# Reading a minibinder interface: edits against a RelE/StbE toxin

The target, a RelE/StbE family addiction module toxin from Neisseriaceae: MQINWSEQALSEVENIVNYIAEHNVVAALEMDDLIRNSVMILKQMPRAGRYGRVANTRELVIHRNYIVIYEIGLDSITILNVKHASQKYP

The starting design, a 90-residue minibinder: MEEEILKAFKEGKIELALDLMIQEIVEFLKRTGKRSTKAIIKRLFKLIKKLRDEAGWSSEEVKEFYKRYLEKAAEKGIYDEKTGKYIFEQ

Folding the sequences together gives this model.
Amino acid sequence: MQINWSEQALSEVENIVNYIAEHNVVAALEMDDLIRNSVMILKQMPRAGRYGRVANTRELVIHRNYIVIYEIGLDSITILNVKHASQKYP
Amino acid sequence: MEEEILKAFKEGKIELALDLMIQEIVEFLKRTGKRSTKAIIKRLFKLIKKLRDEAGWSSEEVKEFYKRYLEKAAEKGIYDEKTGKYIFEQ
């Protein structure tokens, strides 16, 4: 099971951790680690996330404030977005 | 300068790595002309993430290194531990 990151998801992670780092670098490192570790859990448990608001997607809550939006392919998982819980989507 | 910092890191030369990190911040300010605590923190966070990933350090080891960096930066008069801001009054 392979993890693929969309460009948008990578940019969203960078924006999130950089915003946190402006206030607390240690907290930003911890969030970056948490995001990475949570995504790795999906390799073993692809269905760990709840069903998403968009068809064929799932949401993994990775702290009460952030969600990973992803879809399950044949032999891969694609990370579509990483959003703060207060952000509206689609 | 990132390669030099990484080499010192991997060789266990922590005091050298700290000195090189401070030198990078000084060079960053000269190179960019950006005189803001936010800009410095963004640069530091990018460097620290790269060092963690390439050196294989745990989050605890990186946090300790960052703490020592802040102490050394304060000793050199470029960082104010009380306010969390960098000092540009020269």
């Amino acid at each position: 099971m392979q993890i693929n990151w969309s460009e948008q998801a990578l940019s969203e992670v960078e924006n999130i951790v950089n915003y946190i780092a402006e206030h607390n670098v240690v907290a930003a490192l911890e969030m970056d680690d948490l995001i990475r570790n949570s995504v790795m859990i999906l390799k073993q448990m692809p269905r760990a996330g709840r069903y998403g608001r968009v068809a064929n997607t799932r949401e993994l809550v990775i702290h009460r404030n952030y969600i990973v939006i992803y879809e399950i392919g044949l032999d891969s998982i694609t990370i579509l977005n990483v959003k703060h819980a207060s952000q509206k989507y689609p | 300068m990132e390669e030099e910092i990484l080499k010192a890191f991997k060789e266990g030369k922590i005091e050298l790595a700290l000195d090189l990190m401070i030198q990078e911040i000084v060079e960053f300010l000269k190179r960019t002309g950006k005189r803001s605590t936010k800009a410095i923190i963004k640069r530091l966070f990018k460097l620290i993430k790269k060092l963690r990933d390439e050196a294989g350090w745990s989050s605890e080891e990186v946090k300790e290194f960052y703490k020592r960096y802040l102490e050394k930066a304060a000793e050199k008069g470029i960082y104010d531990e009380k306010t969390g801001k960098y000092i540009f009054e020269q």

The site is a helical surface of the target. Val17, Ala21, Val25, Val26, Ala28 and Leu29 form a hydrophobic patch, with Asn18, Glu22 and His23 at one end and the charged Glu30, Asp32, Asp33 and Arg36 at the other. The binder meets it with helices 3 and 4.

Nothing here was measured: all structures and outcomes are computed predictions. Each variant is made from, and compared with, the baseline, meaning the best design so far.

## 1. K38V + K63R

Does K38V + K63R reduce the binder's predicted affinity for the target? Yes, it reduces it. In the baseline, binder Lys38 on helix 3 rests against target Glu22, while Lys63 on helix 4 touches target Val26 and forms a salt bridge with Glu30. The variant cannot be placed reliably on the target, and the loss cannot be divided between the edits. Neither is kept.

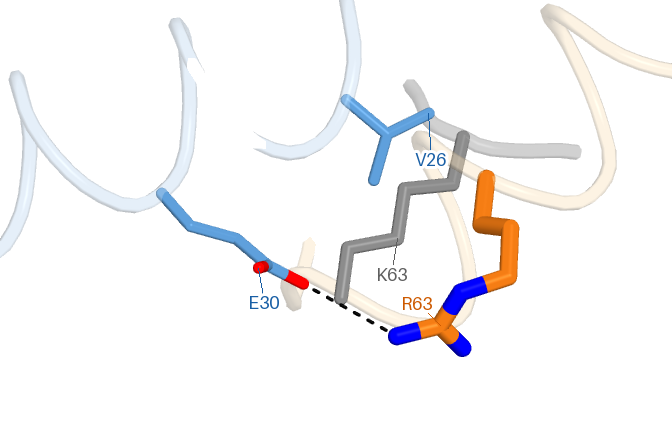
K63R beside target Val26 and Glu30, with the old side chain in gray, the new one in orange and target residues in blue. Only one of the repeated predictions is pictured each time, with dashes for its possible hydrogen bonds; only those that persist from model to model count as bonds in the text.

## 2. K38L

Does K38L affect how the binder binds the target? It seems to: predicted binding weakens. Leucine removes the positive charge that lay beside target Glu22, and no dependable binding arrangement emerges. This acidic end of the site probably suits lysine better than a plain hydrocarbon, and Lys38 stays.

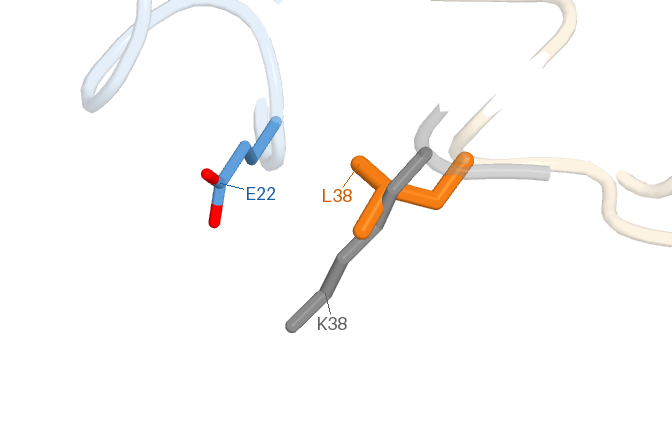
K38L beside target Glu22.

## 3. Y79F

Does Y79F make this a weaker binder? No, predicted binding is about the same. The edit removes a hydroxyl from a binder loop, where neither ring keeps contact with the target. Elsewhere, binder Val62 gains a contact with target Leu29, without evident benefit. The baseline stands.

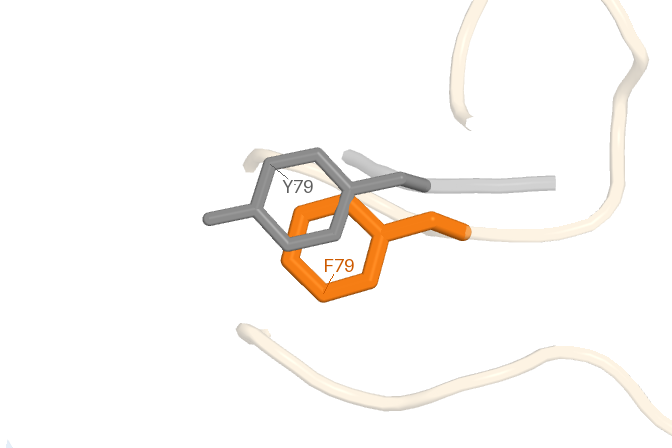
Y79F, with no target residue near enough to draw.

## 4. I48L

Does I48L improve affinity for the target? Yes, predicted affinity improves. Binder Ile48, on helix 3, lies against target Leu29, whereas Leu48 only grazes target Val25, so the contacts do not explain the gain. Leucine generally suits a helix better than the β-branched isoleucine, which may contribute. I48L joins the baseline.

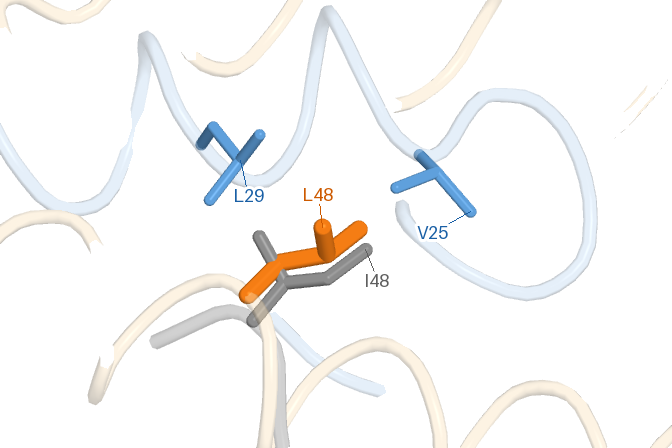
I48L with target Val25 and Leu29.

## 5. F45I + R52K

Which binds more strongly, F45I + R52K or the baseline? Neither; they look equivalent in the prediction. On binder helix 3, Ile45 keeps phenylalanine's contacts with target Val17, Ala21 and Leu29, and trades Ala28 for Val25. Lys52 keeps arginine's salt bridge to target Asp33 but loses the one to Asp32, along with an unfavorable approach to Arg36.

Binder Lys49 now pairs with target Asp32, and binder Leu48 reaches target Leu29, so neighbors may be compensating. Neither edit is carried forward.

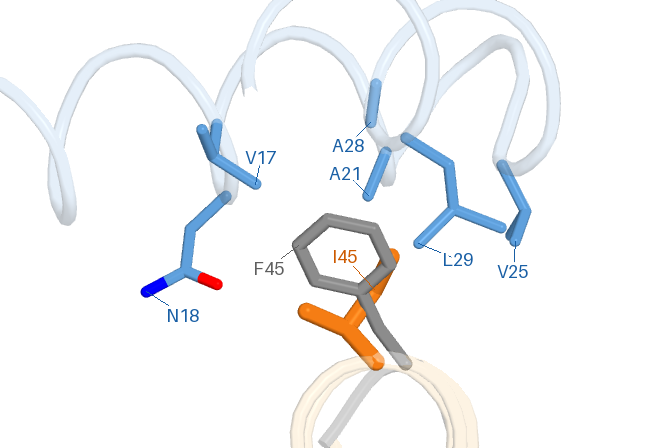
F45I among target Val17, Asn18, Ala21, Val25, Ala28 and Leu29.

## 6. Y66R

Would Y66R disrupt binding? Yes, predicted binding is severely disrupted. Binder Tyr66, on helix 4, covers target Val25; with arginine there, the binder has no reliable placement. A flexible, charged side chain is probably a poor substitute for an aromatic ring over this hydrophobic surface. Tyr66 stays.

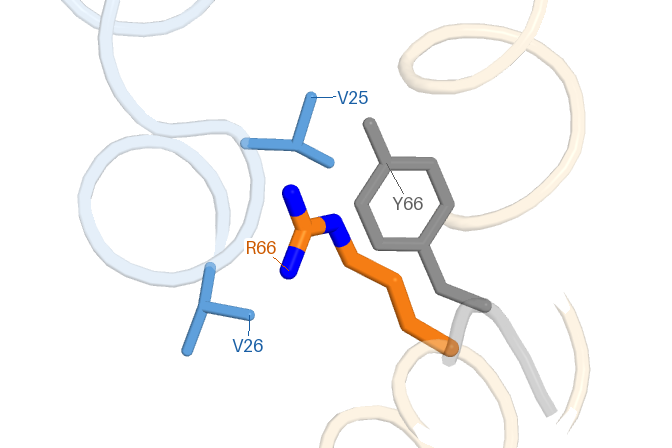
Y66R beside target Val25 and Val26.

## 7. S59P

Does S59P reduce affinity? No, it leaves predicted affinity much as it is. Binder Ser59, on helix 4, donates a hydrogen bond to target Asp33. Proline has no hydroxyl and only brushes that residue, which suggests the bond is dispensable here. With nothing gained, the baseline keeps serine.

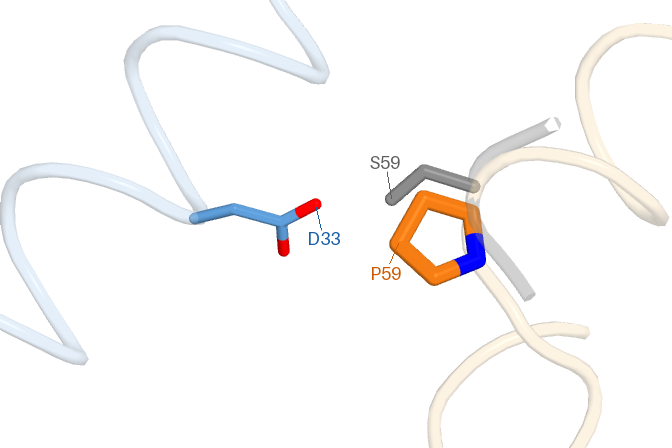
S59P beside target Asp33.

## 8. K63Y

Does K63Y have any effect on binding? It seems to: modelled binding weakens. Binder Lys63 offers its hydrocarbon stem to target Val26 and its charged tip to Glu30. Tyrosine cannot form that salt bridge, and the variant's position on the target is uncertain. Losing the charge pair is a plausible cause, though variant 1 kept the charge and also fell, with another edit present. Lys63 stays.

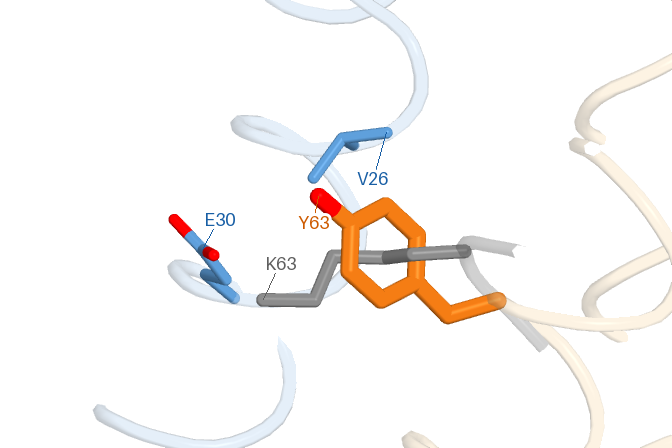
K63Y with target Val26 and Glu30.

## 9. I41N

Does I41N make this a weaker binder? No, it is predicted to be a far stronger one. Binder Ile41, on helix 3, touches target Ala21 and Glu22. Asn41 sits against Glu22 and Val25, and its amide forms a hydrogen bond to the Glu22 backbone, which an isoleucine side chain cannot do.

Binder Lys42 also gains a salt bridge with target Glu22, and binder Leu48 settles against target Leu29. Because backbone atoms move little, the new hydrogen bond may fix the helix in a position that helps these neighbors. I41N joins I48L in the baseline.

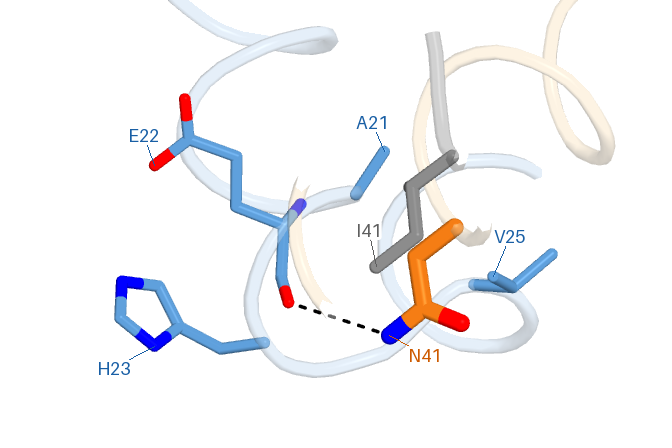
I41N among target Ala21, Glu22, His23 and Val25.

## 10. K49L

Does K49L improve affinity? No, predicted affinity holds steady. Binder Lys49, on helix 3, only skims target Leu29 and Asp32. Leucine makes fuller contact with Leu29, as does binder Val62, but the added hydrophobic contact brings no clear advantage. The baseline is unchanged.

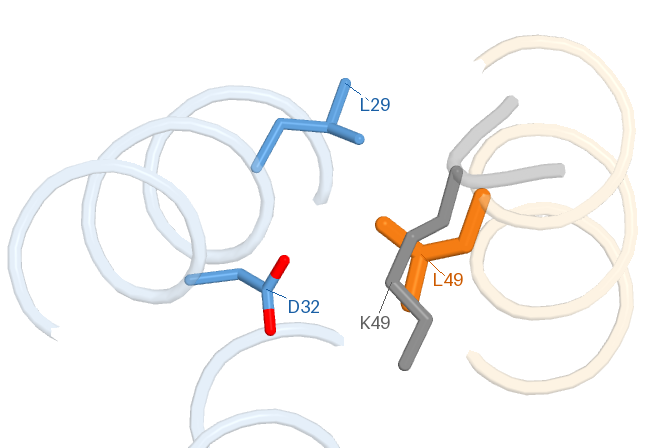
K49L with target Leu29 and Asp32.

## 11. G33K + N41I

How does G33K + N41I rank against the baseline? The baseline is predicted to bind far more strongly. Binder position 33, in a loop, has no lasting target contact as glycine or lysine. Restoring Ile41 exchanges the hydrogen bond to the target's Glu22 backbone for a contact with Ala21, and binder Lys42 loses its salt bridge to Glu22. Since this reverses variant 9, N41I is the likely cause, though G33K is untested alone. Both are dropped.

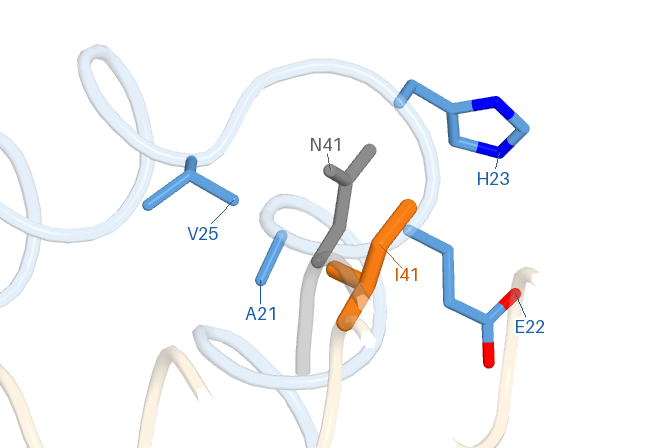
N41I among target Ala21, Glu22, His23 and Val25.

## 12. R43Y

Would R43Y disrupt binding? No, modelled binding looks undisturbed. Although binder position 43 belongs to helix 3, neither arginine nor tyrosine engages the target consistently, which probably explains why so different a side chain is tolerated. The edit is not kept.

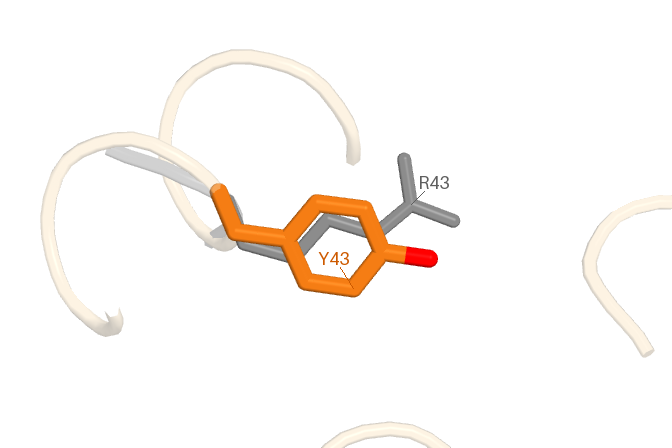
R43Y, with no target residue close enough to show.

## 13. D53E

Does D53E reduce affinity for the target? No, computed affinity stays about level. Either acid at this position on binder helix 3 forms a salt bridge with target Arg36. The longer glutamate also approaches the like-charged target Asp32, while binder Lys49 gains a salt bridge to that same residue. These effects may cancel, and Asp53 stays.

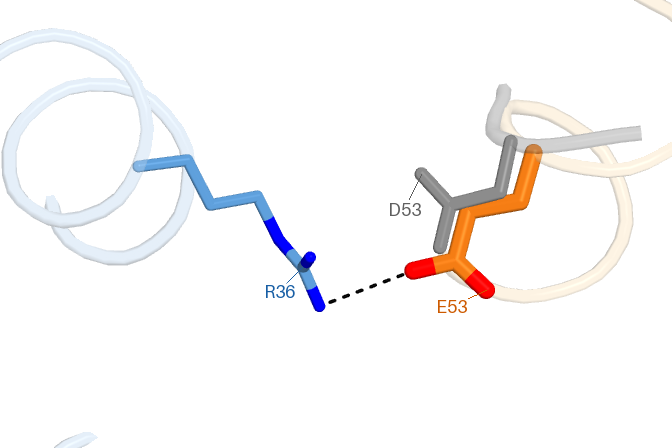
D53E beside target Arg36.

## 14. N41T

Does N41T change how the binder binds? It seems to: predicted binding weakens sharply. Binder Thr41 still touches target Val25 but loses asparagine's hydrogen bond and contact with Glu22. Binder Phe45 picks up target Val25, while binder Leu48 leaves target Leu29. Polarity alone appears insufficient; the shorter, branched threonine probably cannot reach the backbone as the amide does. Asn41 stays.

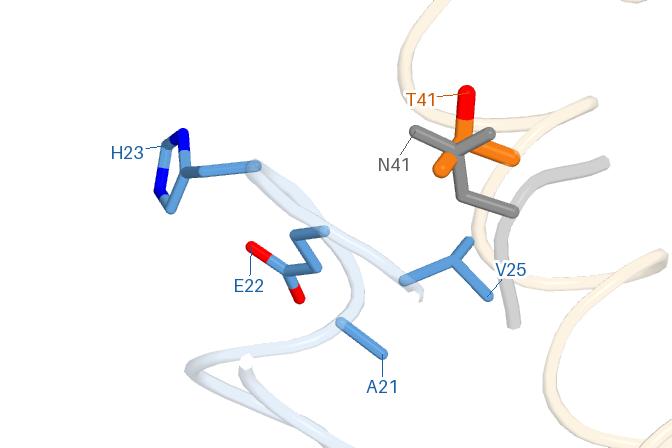
N41T among target Ala21, Glu22, His23 and Val25.

## 15. F9A + K49L

Does F9A + K49L make this a weaker binder? No, a stronger one, according to the prediction. Binder position 9, on helix 1, has no persistent target contact before or after. Leu49 lies against target Asp32, which lysine only grazed. Binder Val62 gains contact with target Leu29, and binder Lys63 loses contact with target Val26.

K49L alone made little difference in variant 10, so F9A appears to matter, either by itself or in combination. The contacts do not show how. Both edits enter the baseline.

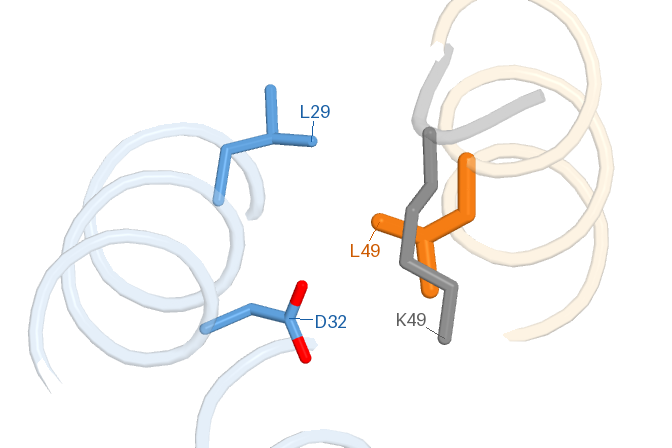
K49L beside target Leu29 and Asp32.

## 16. L49N + S59R

Does L49N + S59R improve affinity? No, predicted affinity drops. Binder Asn49 only brushes target Leu29 and Asp32, giving up leucine's closer fit against Asp32. Arg59 loses serine's hydrogen bond to target Asp33 and forms no salt bridge in return, despite the opposite charges. Binder Lys63 regains target Val26. Either edit, or both, could be responsible, and neither is kept.

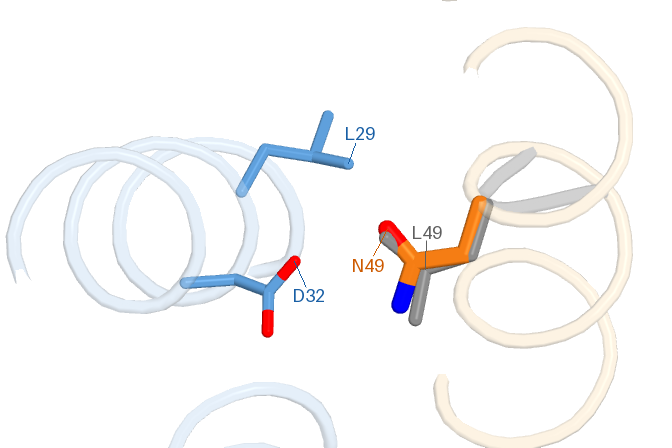
L49N with target Leu29 and Asp32.

## 17. K76R

Which binds more strongly, K76R or the baseline? The baseline is expected to. The edit preserves a positive charge on binder helix 4, and neither side chain maintains contact with the target, so the interface offers no explanation for the loss. Lys76 stays.

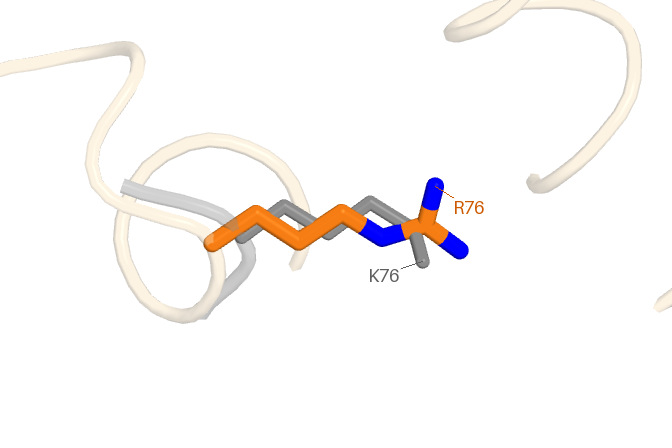
K76R, with no target residue near enough to appear.

## 18. F45L

Would F45L disrupt binding? No, predicted binding looks undisturbed. Binder Leu45 covers the same target residues as phenylalanine: Val17, Ala21, Ala28 and Leu29. Nearby, binder Asn41 gains a hydrogen bond to the target's Ala21 backbone but lies less snugly against Glu22, while binder Lys42 and Leu49 reach target Asn18 and Leu29, respectively. Together with variant 5, this suggests that position 45 can do its job without an aromatic ring. The baseline keeps Phe45.

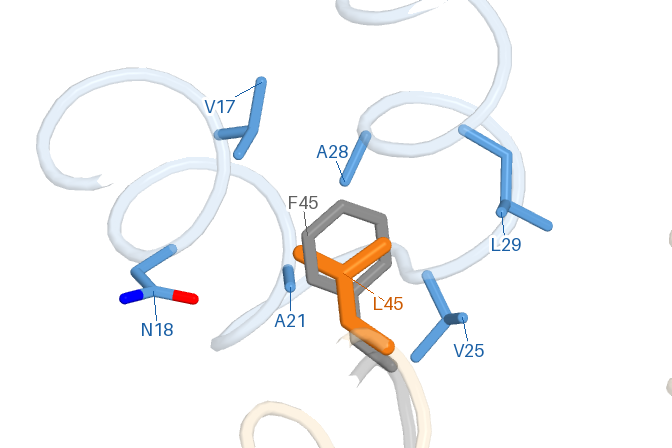
F45L among target Val17, Asn18, Ala21, Val25, Ala28 and Leu29.

## The resulting design

The best design overall is variant 15, which carries F9A + I41N + I48L + K49L. It is predicted to bind far better than the start, and its interface is modelled with confidence.

Its sequence: MEEEILKAAKEGKIELALDLMIQEIVEFLKRTGKRSTKAINKRLFKLLLKLRDEAGWSSEEVKEFYKRYLEKAAEKGIYDEKTGKYIFEQ

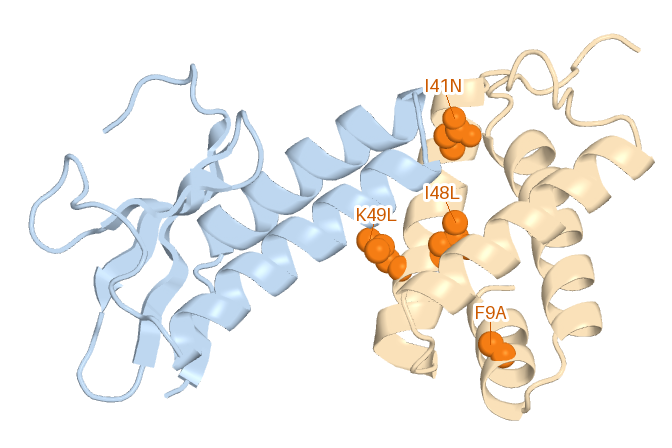
The whole final complex, with the target in pale blue, the binder in pale orange and the side chains that differ from the start as orange spheres.

## What this target wants from a binder

At the Glu22 end of the target's site, the predictions most clearly favor asparagine at binder position 41, where it can hydrogen-bond to the target backbone. Isoleucine and threonine do far worse. Lysines at 38 and 42 complement the acidic side chain, and leucine at 38 is disfavored.

Over the hydrophobic patch, the predictions favor nonpolar cover from the binder: phenylalanine or leucine at 45, leucine over isoleucine at 48, and tyrosine at 66, with Val62 alongside. Arginine at 66 is one to avoid.

At the charged end, binder Lys63 pairs with target Glu30, and tyrosine there is disfavored. Binder Arg52 pairs with target Asp32 and Asp33, while S59P and D53E are both tolerated. Leu49 is favored only together with Ala9, and L49N + S59R is best avoided. Binder positions 9 and 76 show that edits without direct target contact can also shift predicted binding.